The target is large ribosomal subunit protein uL24 from the PVC group.

Target sequence: MKMHVKRGDTVLVLSGADAGKTGKVLQVFPSQARAIVEGIRQVTRHLRKSQDYPKGAIIKKEAPLHVSKLKRQASAAKSVPPRPEKKAK

Starting nanobody, numbered sequentially along the chain: QVQLVESGGGVVQAGGSLRLSCAASGSTFIIEDAAWYRQAPGNVRRLVAAIENVGDRTNYEDSVRGRFTISRDNAENTVSLQMNSLKPEDTAIYYCNVIAFLIRADVYDESWGQGTQVTVSS

Co-folded model of the target and the binder:
Amino acid sequence: MKMHVKRGDTVLVLSGADAGKTGKVLQVFPSQARAIVEGIRQVTRHLRKSQDYPKGAIIKKEAPLHVSKLKRQASAAKSVPPRPEKKAK
Amino acid sequence: QVQLVESGGGVVQAGGSLRLSCAASGSTFIIEDAAWYRQAPGNVRRLVAAIENVGDRTNYEDSVRGRFTISRDNAENTVSLQMNSLKPEDTAIYYCNVIAFLIRADVYDESWGQGTQVTVSS
């Protein structure tokens, strides 16, 4: 399976809880076909109180998601014009 | 940096079992995704099993489904592969692969183990 996204791309999420959202690809992991997308699949973890974290901690961070759920969006700066609006032939 | 050490490989007769273990160490981190890959002589490295941190969802290569079980222990920072009903075609070098969030560095890092040999004799 080829990787159709790379770091820096803007992508559309095609399925799951974040379907319809867009974000910038922050990292890719080709071996597992995963990517980190800014603002997408944010996961909250609660660390219990301990000596290392005397008040505990709440960590919220984007989790990796499978690239099959992503569509690369064309950038206007990449110069392919937007498809014309459907008009009479 | 997360360092991975695999163990549990060896030689076993067909029908036998082995349990591979992958111990992760380093500065404060959270394992997000983990996987086992294998590479038979003359072949490319291929996914065997994967496990996600969120929901503990698993995925298996068709040829091992029902025989192999990937699991993780977040308290011990280990990833394991229980391999039952082993066949000669399971002979390969098995590699642990981990995507971890490095909390202090605020980045994700991908690490590979050195590999452990599994040999299944007829």

All structures and binding effects described here are computed predictions, not measurements.

## Mutant 1

T28D+E110N reduces predicted binding. Binder E110, in CDR3, normally rests against target F29 and hydrogen-bonds to S31, while T28, in CDR1, only grazes target Y53. The mutant has no reliable pose, so the cause is uncertain, and the starting sequence remains the working design.

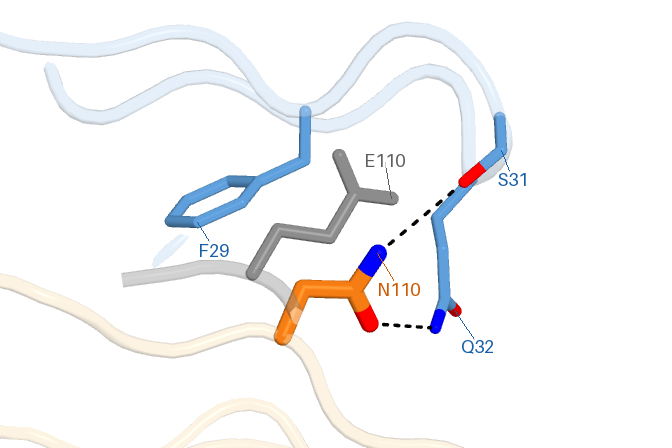
E110N near target F29, S31 and Q32, with the old side chain gray, the new one orange and target residues blue. The close-ups each come from a single predicted structure, whose polar contacts are dashed; a bond that most other predictions lack is treated as absent in the text.

## Mutant 2

With T28S+A105E, predicted binding is essentially unchanged. The smaller serine hydrogen-bonds to target D52, while CDR3 position 105 makes no lasting contact as either residue. Extra hydrogen bonds to target Q32 and R45 bring no net benefit, and neither substitution is kept.

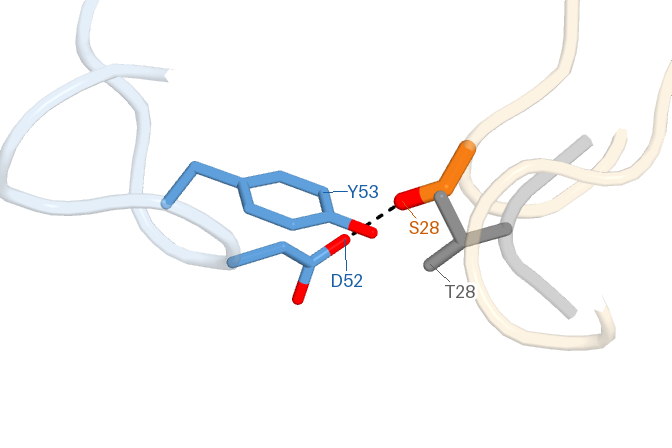
T28S beside target D52 and Y53.

## Mutant 3

E32D+V107I improves predicted binding and becomes the working design. In CDR1, the shorter aspartate preserves the salt bridge to target R45 and the packing on P64. In CDR3, isoleucine reaches target Q27, where valine had no stable contact. Either the added packing or a less flexible salt bridge could account for the gain.

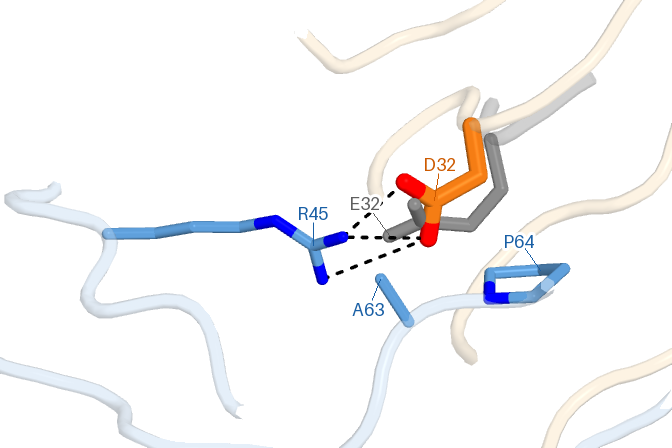
E32D with target R45, A63 and P64.

## Mutant 4

Predicted binding is sharply reduced by D32N+D33N, which is discarded. These CDR1 aspartates pair with target R45 and R34, respectively. Asparagine keeps their size but removes their charge, and no dependable pose emerges, suggesting that at least one salt bridge is important.

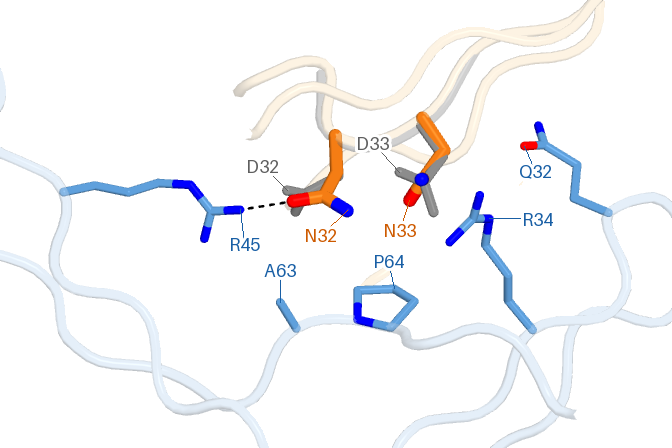
D32N+D33N among target Q32, R34, R45, A63 and P64.

## Mutant 5

I30Q+A35T, both in CDR1, greatly reduces predicted binding and is dropped. Binder I30 lies against target R45 and L47, whereas glutamine hydrogen-bonds to R45 and the H46 backbone. Threonine loses the alanine's contact with target Q32, and CDR3 contacts shift. The new polar bonds apparently cannot replace the lost packing.

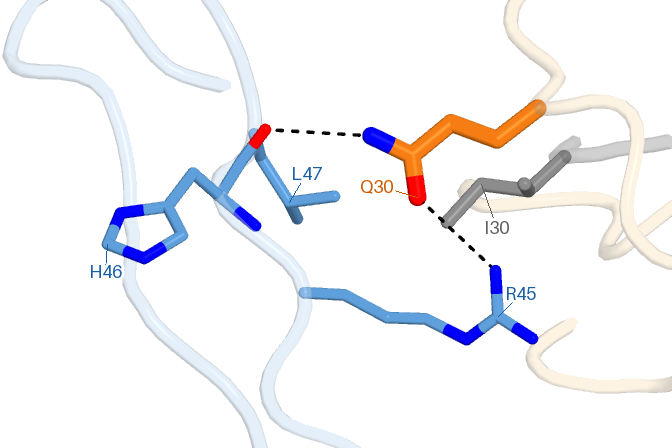
I30Q with target R45, H46 and L47.

## Mutant 6

For I31L+V54I, predicted binding is improved, and both substitutions are carried forward. In CDR2, valine only brushes target R41 and V43, while the larger isoleucine packs against V43. CDR1 position 31 has no persistent contact before or after. The closer hydrophobic fit is a plausible cause, even though binder I103 loses contact with target I59.

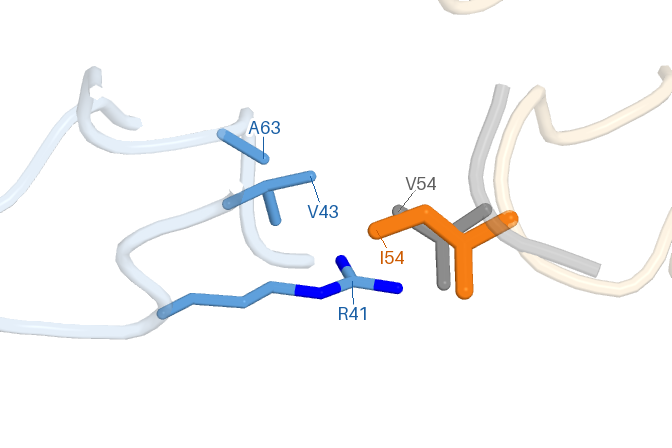
V54I near target R41, V43 and A63.

## Mutant 7

D32Y+E110S causes a large reduction in predicted binding and is not kept. Tyrosine puts an uncharged ring where the aspartate paired with target R45, and serine may be too short to reach target F29 and S31. Without a trustworthy pose, the two effects remain conjectural.

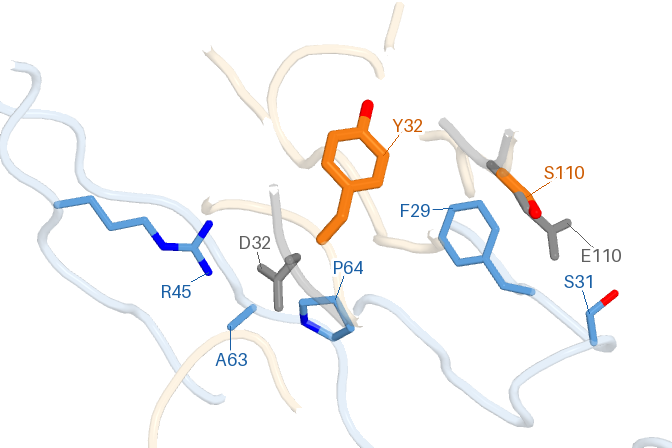
D32Y+E110S overlaid on the working design's pose, with target F29, S31, R45, A63 and P64.

## Mutant 8

E52S+E110D strongly reduces predicted binding, so the working design stands. Binder E52, in CDR2, forms salt bridges with both target R34 and R41, which serine cannot do. Aspartate at 110 retains the charge but has less reach toward target F29 and S31. The pose is unresolved, and either change could be responsible.

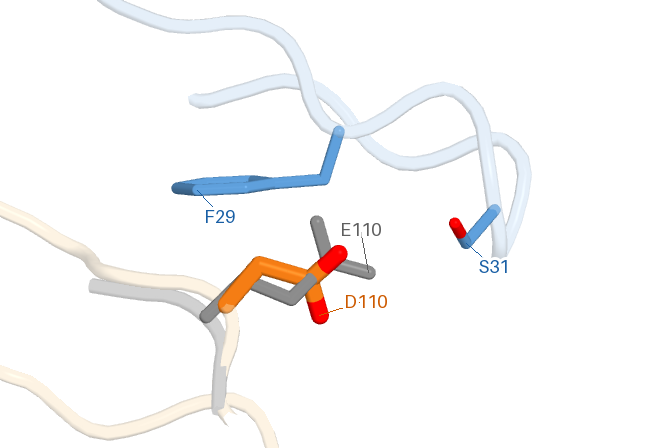
E110D overlaid on the working design's pose, beside target F29 and S31.

## Mutant 9

T28S+R104E improves predicted binding and is adopted. Binder T28 by now hydrogen-bonds to target D52 and packs on Y53; serine keeps both contacts and adds a backbone hydrogen bond to D52. In CDR3, R104E gives up a salt bridge to D52 and only skims Y53, while binder A35 regains contact with target Q32.

Negative charge may suit this basic target. However, T28S with A105E made no difference in an earlier background, and the contacts do not fully explain this gain.

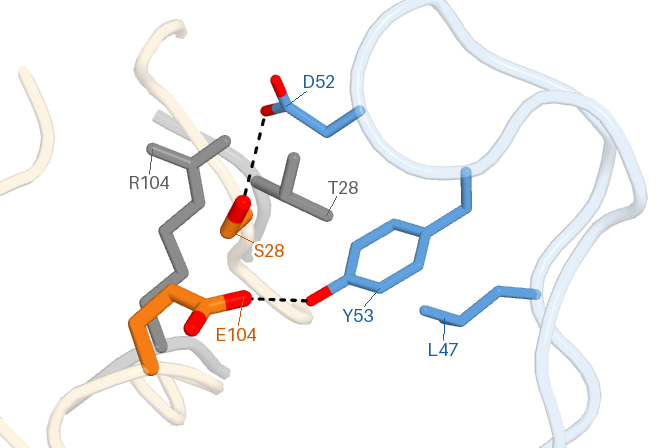
T28S+R104E with target L47, D52 and Y53.

## Mutant 10

Predicted binding is much reduced with D33G+E110I, and the pair is set aside. Glycine removes the acid facing target R34 and may loosen CDR1. Isoleucine could still touch target F29, but its side chain cannot hydrogen-bond to S31. No credible pose is available to test either explanation.

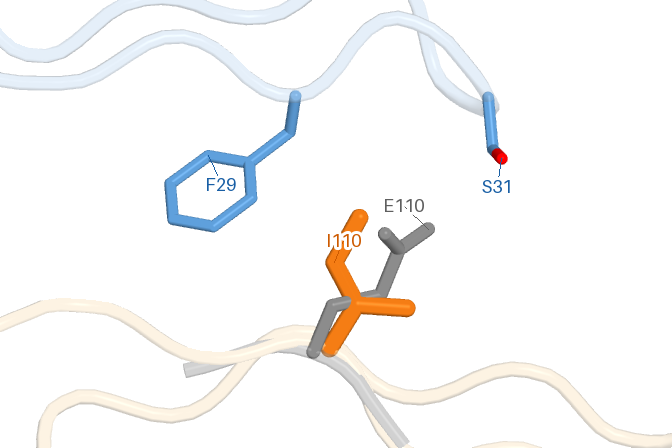
E110I overlaid on the working design's pose, near target F29 and S31.

## Mutant 11

I30N+D109P reduces predicted binding substantially and is not retained. Asparagine makes only glancing contact with target R45, H46 and L47, echoing the packing lost with glutamine. Proline loses the aspartate's slight contact with target F29 and may distort CDR3, since binder I107 leaves target Q27 and Y108 stops packing on K61 and P64.

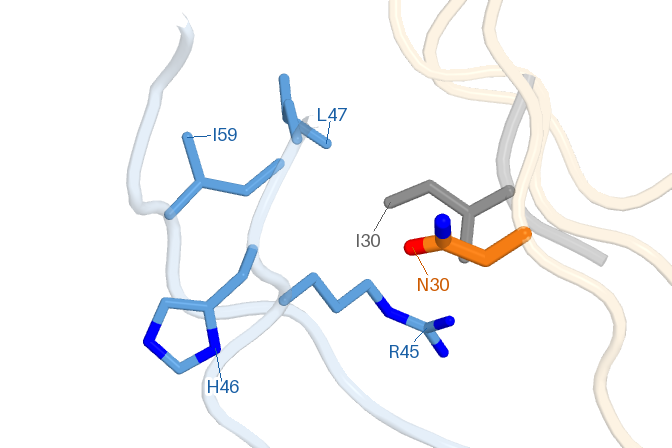
I30N with target R45, H46, L47 and I59.

## Mutant 12

With D32Q+I54V, predicted binding is steeply reduced, and the working design stays. Neutral glutamine loses the salt bridge and hardly meets target R45 or P64. Valine again sits only loosely against target V43. Since earlier designs tolerated valine, the lost charge is the likelier main cause, though it is not tested alone.

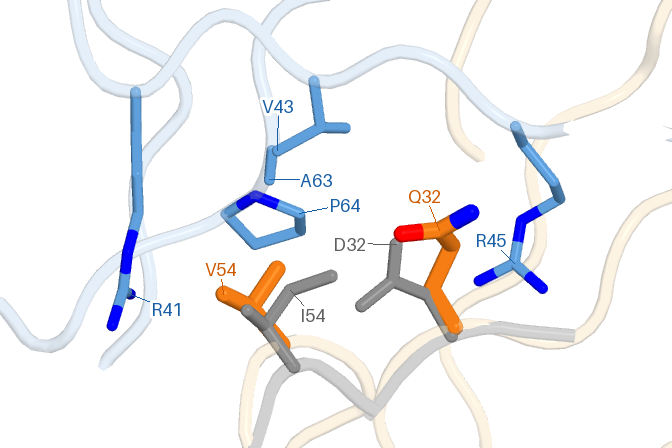
D32Q+I54V among target R41, V43, R45, A63 and P64.

## Mutant 13

I99D+I107R, both in CDR3, reduces predicted binding and is passed over. Binder I99 normally nestles against target F29, Q32 and R34. The mutant adopts a different pose, in which D99 pairs with target R45 and R48, and R107 lacks the isoleucine's contact with Q27. These salt bridges do not seem to compensate for the original fit.

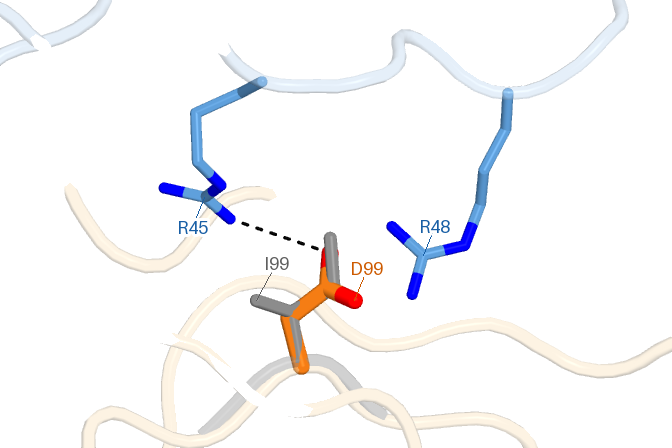
I99D with target R45 and R48, the previous binder overlaid on the new pose.

## Mutant 14

D32I+E110D leaves predicted binding heavily reduced and is rejected. Isoleucine might pack on target P64 but cannot form a salt bridge with R45, and the acid facing target F29 and S31 is again shortened. No clear pose results, so their contributions stay unknown.

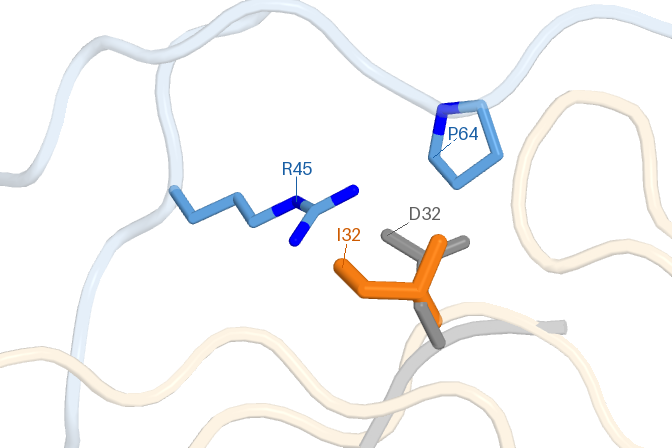
D32I overlaid on the working design's pose, with target R45 and P64.

## Mutant 15

A large reduction in predicted binding follows I99S+F101G, and neither is kept. Serine shrinks the side chain covering target F29, Q32 and R34, while glycine removes the CDR3 ring lying on target I59 and K61. Losing so much nonpolar surface may explain why no convincing pose is found.

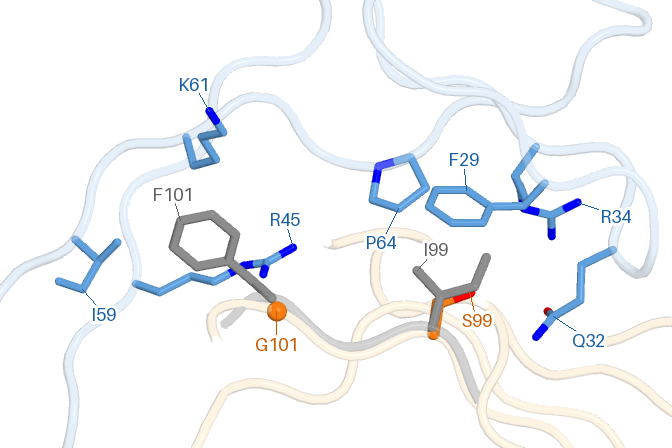
I99S+F101G overlaid on the working design's pose, with target F29, Q32, R34, R45, I59, K61 and P64.

## Mutant 16

I99G+D109L severely reduces predicted binding and is left out. Glycine removes the side chain at 99 altogether, and leucine replaces an acid that scarcely touches target F29. The pose is indeterminate, but lost packing at 99 would fit all three replacements tried there.

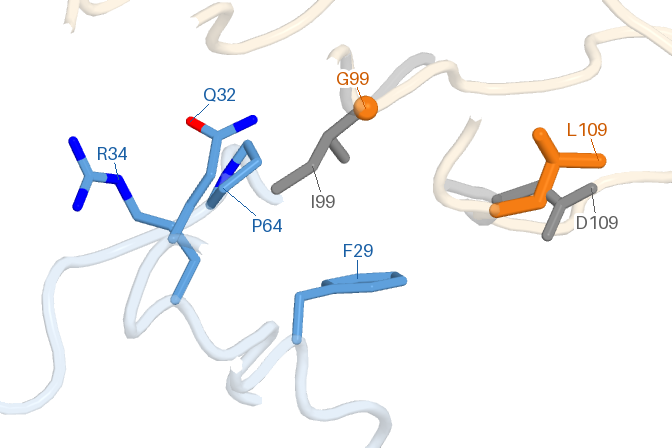
I99G+D109L overlaid on the working design's pose, with target F29, Q32, R34 and P64.

## What the predictions favor

The best design is mutant 9, carrying T28S+I31L+E32D+V54I+R104E+V107I. Its predicted binding is greatly improved over the start, with moderate confidence in the modelled interface.

Final sequence: QVQLVESGGGVVQAGGSLRLSCAASGSSFILDDAAWYRQAPGNVRRLVAAIENIGDRTNYEDSVRGRFTISRDNAENTVSLQMNSLKPEDTAIYYCNVIAFLIEADIYDESWGQGTQVTVSS

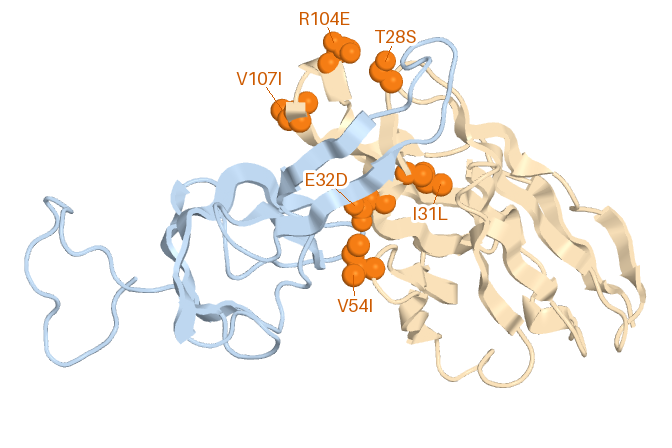
The final complex, with the target pale blue, the binder pale orange and side chains that differ from the start as orange spheres.

Every mutant pairs two substitutions, so preferences at single positions are inferences. The predictions favor acids opposite the target's arginines: binder D32 for R45, D33 for R34, and E52 for R34 and R41. Glutamate also suits binder position 110, against target F29 and S31; every mutant replacing it, even with aspartate, has reduced predicted binding.

Around these, the models favor bulky hydrophobic side chains: binder I30 on target R45 and L47, I54 on V43, I99 on F29, Q32 and R34, F101 on I59 and K61, and I107 on Q27. A small hydroxyl side chain at binder 28 fits target D52 and Y53. Binder Y108, spanning target Q27, F29, I36, K61, E62 and P64, and D106, paired with target K61, are never varied but look worth preserving.

The predictions argue against neutralizing the interface acids, making positions 30 or 99 polar, shrinking 99 or 101, and placing proline next to binder Y108. A new hydrogen bond or salt bridge appears to be a poor trade when it costs established packing.